Designing a minibinder against an archaeal peptidoglycan binding-like domain protein

The target was a peptidoglycan binding-like domain-containing protein from Archaea.

Target sequence: MLGGLYGFFIGFEEEPFTGEFGDRNLSSGMKGDDVTRLQEILNAAHEEKIGVDGSFGSQTEGAVKAFQEEDGLTVDGIVGKMTSAALQVIEIVETIDDEDTDEDIVQAETAFQKLISDMPFDVEQAIQKIWKRRLGLKIESLTIWWE

Starting minibinder: QRRSASEEEIEELREQIRLVAKVYKRIVRRLKRKARNAEEKKDIREIKRIFYNILLPMIQKLKRMEAQ

Here is the predicted structure of the unmutated complex.
Amino acid sequence: MLGGLYGFFIGFEEEPFTGEFGDRNLSSGMKGDDVTRLQEILNAAHEEKIGVDGSFGSQTEGAVKAFQEEDGLTVDGIVGKMTSAALQVIEIVETIDDEDTDEDIVQAETAFQKLISDMPFDVEQAIQKIWKRRLGLKIESLTIWWE
Amino acid sequence: QRRSASEEEIEELREQIRLVAKVYKRIVRRLKRKARNAEEKKDIREIKRIFYNILLPMIQKLKRMEAQ
Repeated sequence: MLGGLYGFFIGFEEEPFTGEFGDRNLSSGMKGDDVTRLQEILNAAHEEKIGVDGSFGSQTEGAVKAFQEEDGLTVDGIVGKMTSAALQVIEIVETIDDEDTDEDIVQAETAFQKLISDMPFDVEQAIQKIWKRRLGLKIESLTIWWE
Repeated sequence: QRRSASEEEIEELREQIRLVAKVYKRIVRRLKRKARNAEEKKDIREIKRIFYNILLPMIQKLKRMEAQ
């Protein structure tokens, strides 16, 4: 109701985006609540803060490029599928408490092992190769990961 | 105190996402503390990409379930 009336009186402005973060690609010049969310996620992930105004300007583009470079993504300043996926994961990761009990660790390990048992064999093998190469250990338990 | 079946499914998925994100956070943090060269930093990025491919579908499913 009010959205229709709002558009009538304003008339000539582009309608505000009302979808969720990740529903569209984001790049310089775009505006919306999803850009606001992008800016908040970037600020949670990095020490150098940018303005949170819902407008994808040069500060936001620079922060996206810095994030992409750190994560080994294509450095183009565009929040596409992979950059959006990484940012959505980071948003959740930044809410995770750093203090865990032994029960929390076992529960997380169990959920993860169940999840990867349903993946193609090459995913589990890739994780095991990196773990063995970097830590010199066989992956029989993820408890070492929590150190 | 009682939850509908769909609310139980939402909470279960949310908890699964949280647990996998915990594993991700701990692995990446440990590897970052030890990384000294380009090959080690490449390993960190490879692990991140694996986790993004695992977590994104779960997050997208959660969003669809919560929108209903």

All structures and binding effects here were computed, and only experiments could confirm them.

The first candidate combined L19P, N53G and I59F, and scored below the starting design. Binder position 19 lost the target's Gln107, position 53 its faint touch on Met82, and position 59 its packing against Val89. Proline and glycine both tend to destabilize helices, which may have contributed.

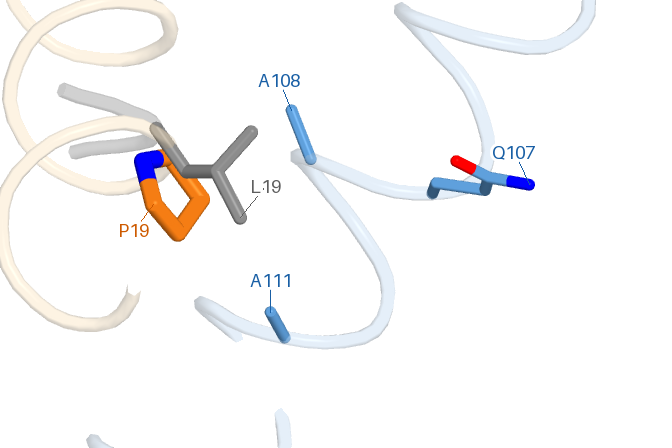
L19P beside Gln107, Ala108 and Ala111, with the old side chain gray, the new one orange and target residues blue. Throughout, dashed lines are the polar contacts of just the one model drawn; some don't hold up in repeat predictions, and the text doesn't count them.

R30D with K63L was predicted to be harmful. The binder's Arg30 had rested on the target's Trp131 and hydrogen-bonded to the Ile144 backbone, while binder Lys63 bonded to target Gln88 and the Phe21 backbone. Neither replacement side chain can donate such bonds, and the model could not place this candidate reliably.

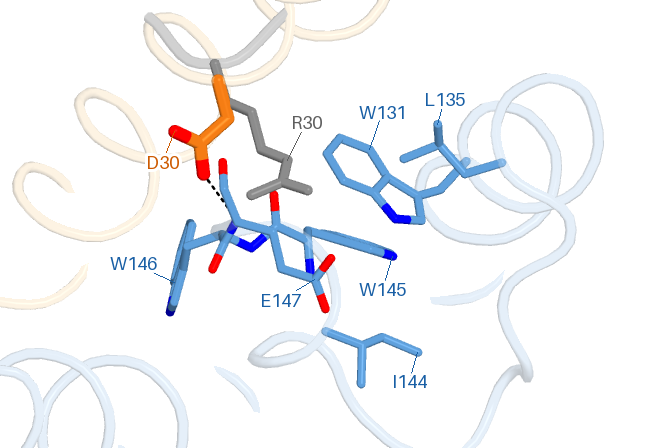
R30D near the target's Trp131, Ile144 and Trp145.

L19D with I27M came out ahead in the prediction and became the incumbent. On the binder's first helix, Ile27 had packed only against the target's Trp145, whereas methionine also reached Ile127 and Trp131, plausibly filling that hydrophobic pocket better. Binder Asp19 stayed against target Ala108 and Ala111.

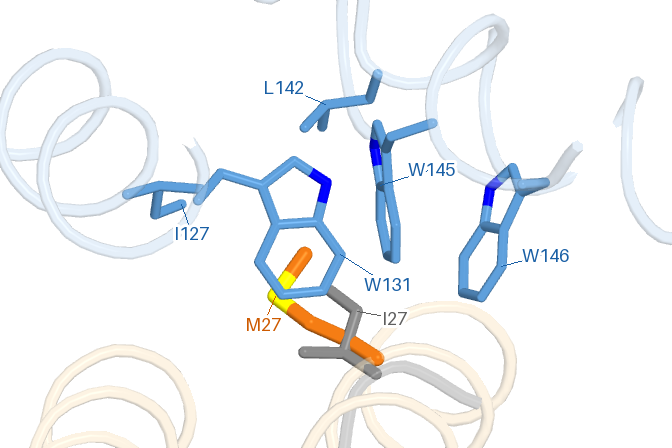
I27M among the target's Ile127, Trp131 and Trp145.

V23K, R29K and R45S made binding much less likely, by the model, which found no convincing arrangement. Binder Val23 had nestled against target Ala108, Glu109 and Phe112, where burying a charge could be costly. The binder's Arg29 had paired with target Asp98, and its Arg45 had bonded to the Glu69 backbone, so the blame could lie there too.

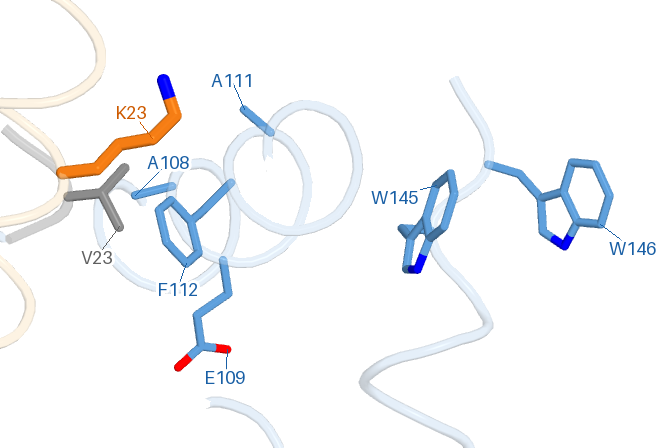
V23K beside the target's Ala108, Glu109 and Phe112.

Predicted affinity was far lower with R18E and V20R. Binder Val20 had packed against the target's Phe112, but arginine went to Met119 instead. The binder shifted, and its Ile17 and Asp19 lost their packing. A long, charged side chain probably fitted poorly at position 20, although Glu18, now against target Ile96, could also have mattered.

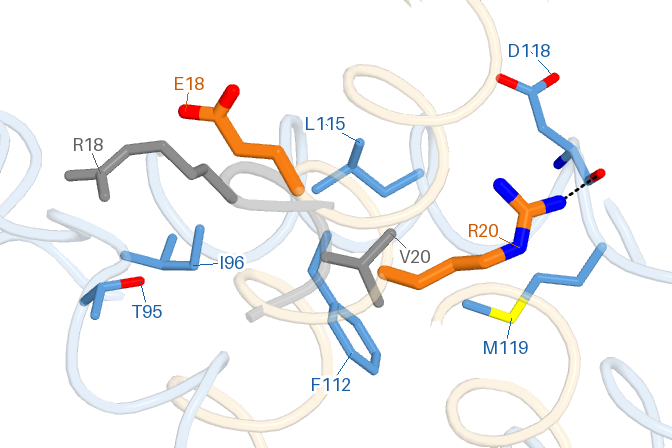
V20R and R18E, with the target's Ile96, Phe112 and Met119.

The candidate carrying R30E, I50L and F51W scored far below the incumbent. On the binder's second helix, Leu50 kept the target's Ala126 and Ile127, and Trp51 added Ile127 to Phe112. Binder Glu30, however, lost arginine's hydrogen bond to the target's Trp145 backbone. This repeated the trouble with an acid there, though the bulky tryptophan might also have crowded the interface.

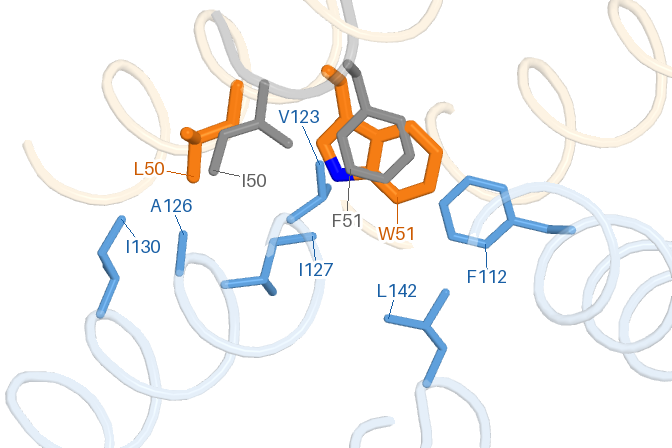
I50L and F51W near the target's Phe112, Ala126 and Ile127.

Together, V23I, R45K and I59F were predicted to be helpful and were kept. Binder Ile23 retained valine's partners and reached the target's Leu142, while binder Lys45 preserved arginine's contacts. The binder's Phe59 spread across target Ala85, Gln88, Val89 and Ile92. Fuller packing was a plausible cause, although I59F had also appeared in the losing first candidate.

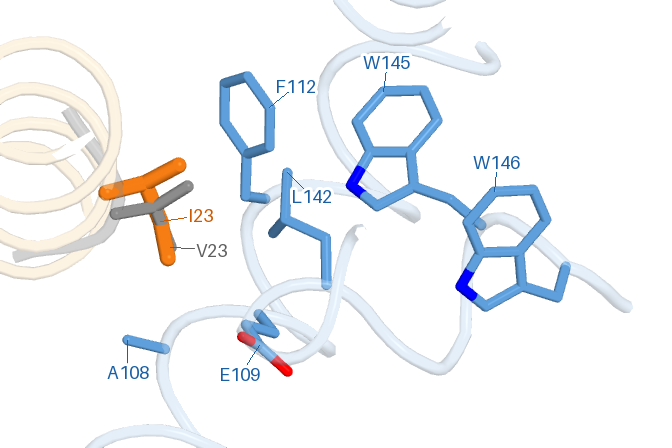
V23I with the target's Ala108, Glu109, Phe112 and Leu142.

P57L, made alone, raised the predicted affinity and was carried forward. The leucine only grazed the target's Phe121, so direct packing explained little. Removing proline may have regularized the binder's second helix. Elsewhere, binder Glu46 gained a salt bridge to target Arg133, and binder Arg30 engaged target Trp146.

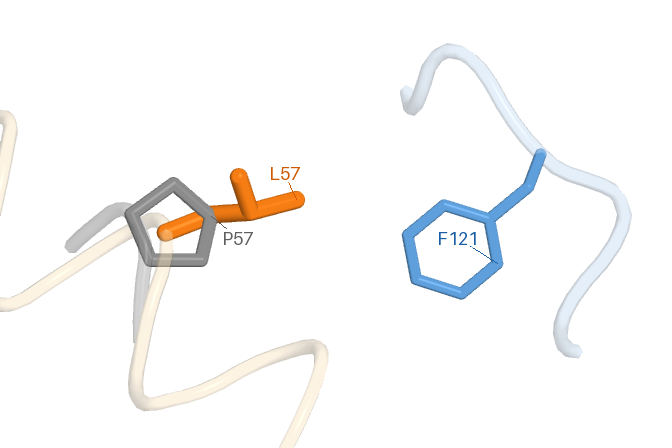
P57L near the target's Phe121.

R18Q, D43M and K48Y came out far behind in the prediction. The binder gave up Arg18's hydrogen bond to target Thr95, Asp43's salt bridges to target Arg133 and Arg134, and Lys48's bridge to target Asp71. It also shifted position, suggesting that these charged partnerships had helped hold it in register.

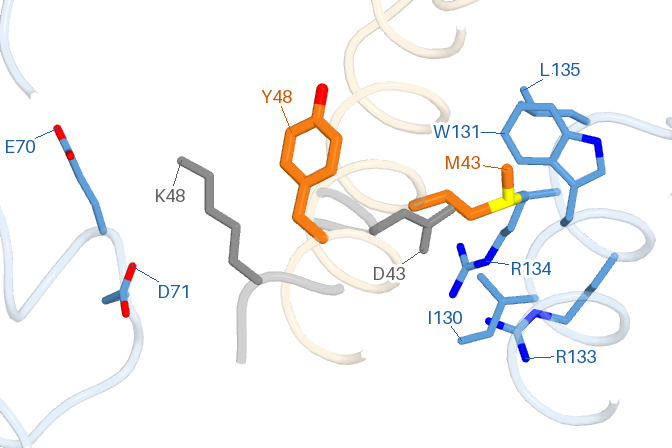
D43M and K48Y, with the target's Asp71, Arg133 and Arg134.

With I17V, A21L and L56D, the binder was much less likely to bind, by the model. Its residue 17 remained marginal, and its Leu21 actually gained the target's Val89, Val93 and Ile96. But binder Leu56 had packed against target Lys81, Met82 and Ala85, which aspartate scarcely reached. That lost hydrophobic cover, or crowding at position 21, could explain the drop.

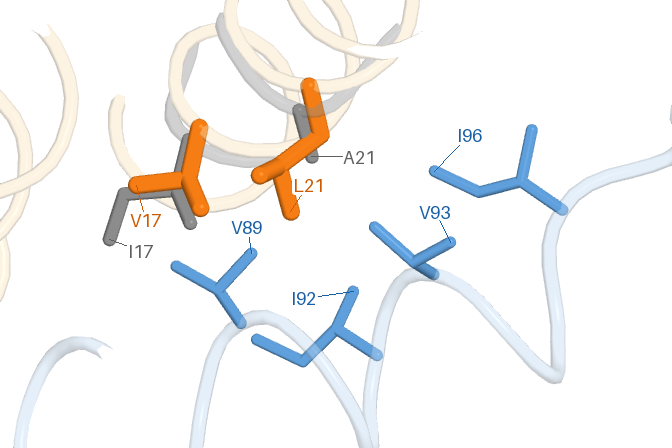
A21L and I17V near the target's Val89, Ile92, Val93 and Ile96.

The pairing of K34L and F59H was predicted to be very harmful, and yielded no dependable complex. Binder Lys34 had only brushed the target's Arg134, whereas binder Phe59 had covered a largely nonpolar patch including Val89 and Ile92. The more polar histidine was therefore the likelier culprit.

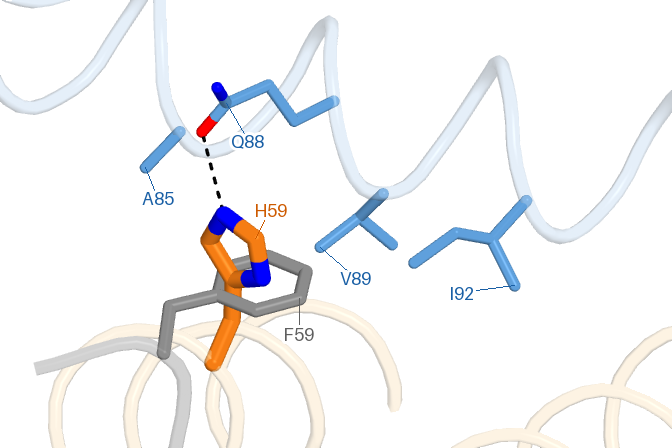
F59H beside the target's Ala85, Gln88, Val89 and Ile92.

D43Y with E46F scored far below the incumbent, again without a trustworthy docked structure. Both binder acids had lain against the target's Ile130 and paired with Arg133, with Asp43 also bridging to Arg134. Aromatic rings cannot form those salt bridges, which pointed to a need for negative charge here.

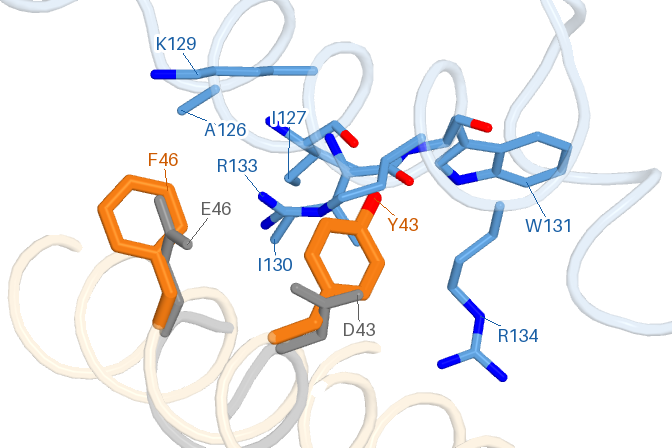
D43Y and E46F, overlaid on the earlier pose, near the target's Ile130, Arg133 and Arg134.

K34G, E40D and L55H scored above the incumbent and replaced it. The contacts did not show why. Binder Gly34 made no consistent contact, Asp40 touched the target's Arg134 more lightly than glutamate had, and binder His55 sat against target Val89 as leucine had.

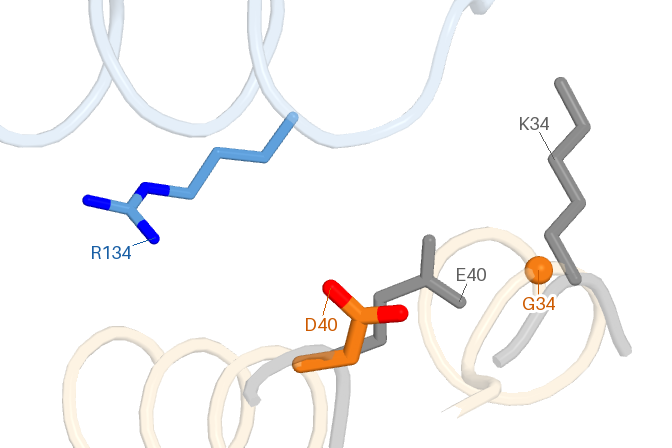
E40D and K34G near the target's Arg134.

Predicted affinity was higher with E15Q, M27Y and M58L, and all three were kept. Binder Tyr27 retained the target's Trp131 and Trp145, added Phe112 and Ile127, and hydrogen-bonded to Glu109, a good match for a ring with a polar tip. Binder Gln15 lost a hydrogen bond to target Gln107, and binder Leu58 stayed on target Leu115. The binder's His55 also gained a bond to target Gln88.

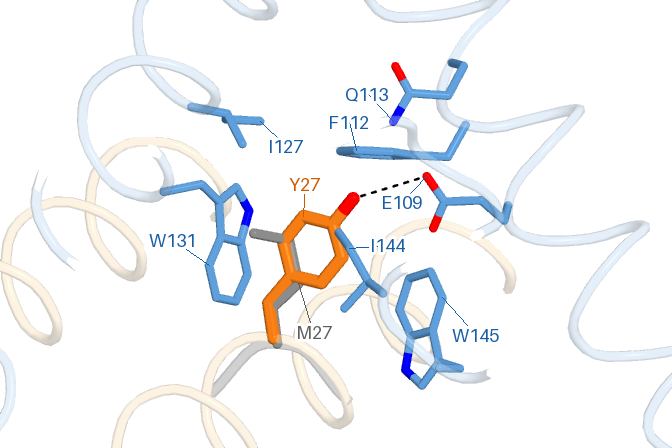
M27Y among the target's Glu109, Phe112, Ile127, Trp131 and Trp145.

Q16L, K22L and Y27M came out level in the prediction, so the incumbent stayed. Binder Leu16 gained packing on target Ala111 and Leu115, while binder Leu22 traded a salt bridge with target Asp100 for nonpolar contact. Binder Met27 lost the target's Glu109, Phe112 and Ile127. Gains and losses may have cancelled.

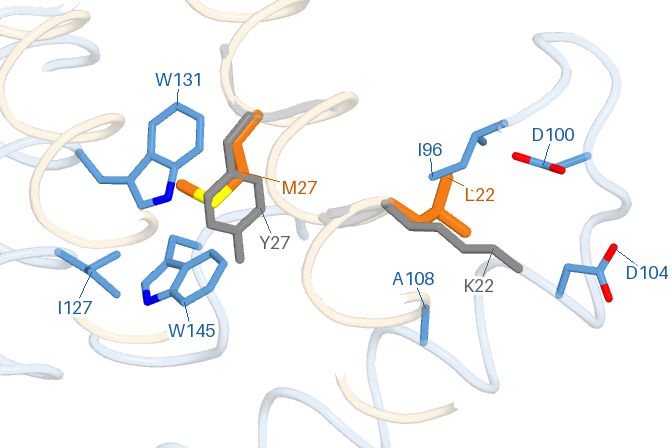
Y27M and K22L, with the target's Ile96, Asp100, Trp131 and Trp145.

Q16L, Y27M and N37S were predicted to be harmless but no improvement, and were not kept. Binder Leu16 again packed on target Ala111 and Leu115, and binder Met27 held Trp131 and Trp145. Position 37, in the binder's loop, made no lasting contact either way. Tyrosine thus seemed dispensable, at least alongside Leu16.

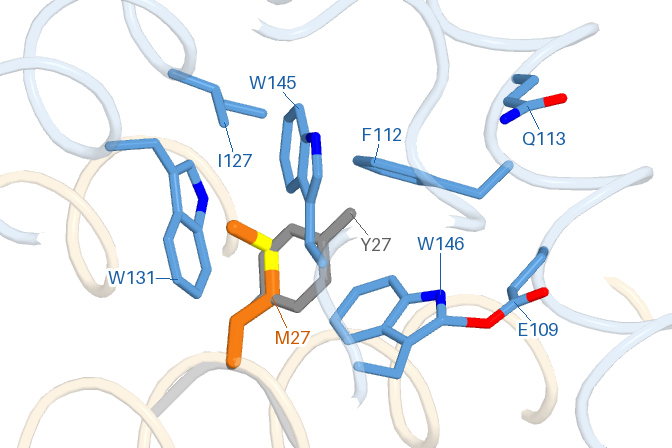
Y27M near the target's Glu109, Phe112, Trp131 and Trp145.

Q16R, L31I and Q60F fell behind the incumbent in the prediction. Binder Leu31 had packed against the target's Ile130, Trp131 and Arg134, but isoleucine, which branches closer to the backbone, kept only Trp131. Binder Arg16 merely skimmed target Lys114 and Leu115, and binder Phe60 leaned on target Lys81, apparently without compensating.

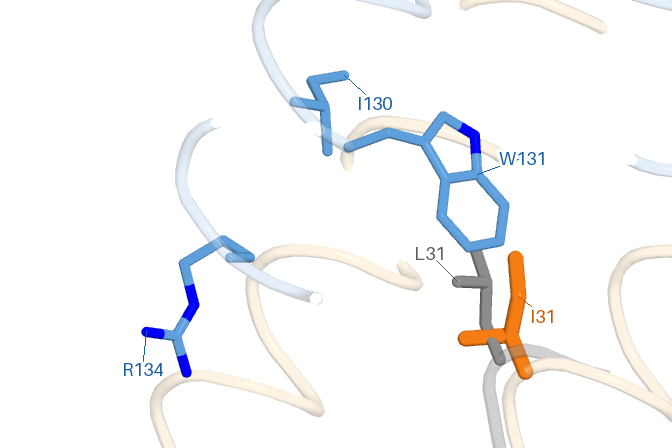
L31I beside the target's Ile130, Trp131 and Arg134.

The best design was the candidate that added E15Q, M27Y and M58L, which retained every earlier accepted change except Met27. It scored far above the start, with a confidently predicted interface.

Final design: QRRSASEEEIEELRQQIRDVAKIYKRYVRRLKRGARNAEDKKDIKEIKRIFYNIHLLLFQKLKRMEAQ

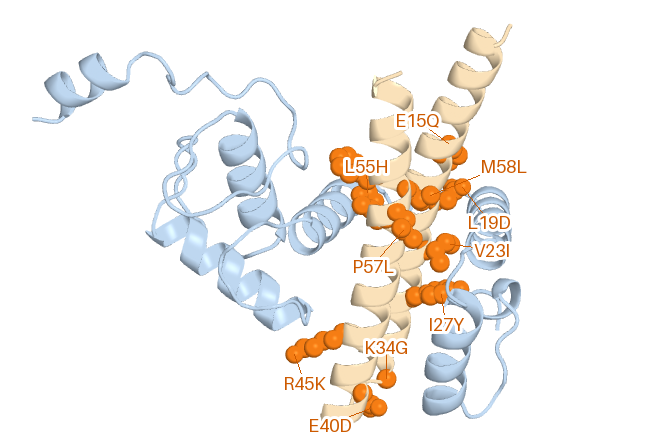
The final complex, with the target pale blue, the binder pale orange and side chains that differ from the start as orange spheres.

For this target, the predictions favored a hydrophobic core spread over both binder helices. Val20, Ile23 and Phe51 of the binder met the target's Phe112, and tyrosine or methionine at 27, with leucine at 31, covered the region around target Trp131. Binder Tyr24, Ile47, Ile50, Tyr52, Leu56 and Phe59 extended that packing over the target helices bearing Val89 and Ile127.

Around the core, the predictions favored complementary charges: acids at binder positions 43 and 46 near the target's Arg133 and Arg134, basic residues at 25, 29 and 48 facing target Asp98 and Asp71, and arginine at 30 against target Trp131. They disfavored charges at binder positions 20, 23 and 56, acids at 30, histidine at 59 and proline within the helices. Only the removal of Pro57 was tested alone, so the other preferences remain inferences from grouped changes and modelled contacts.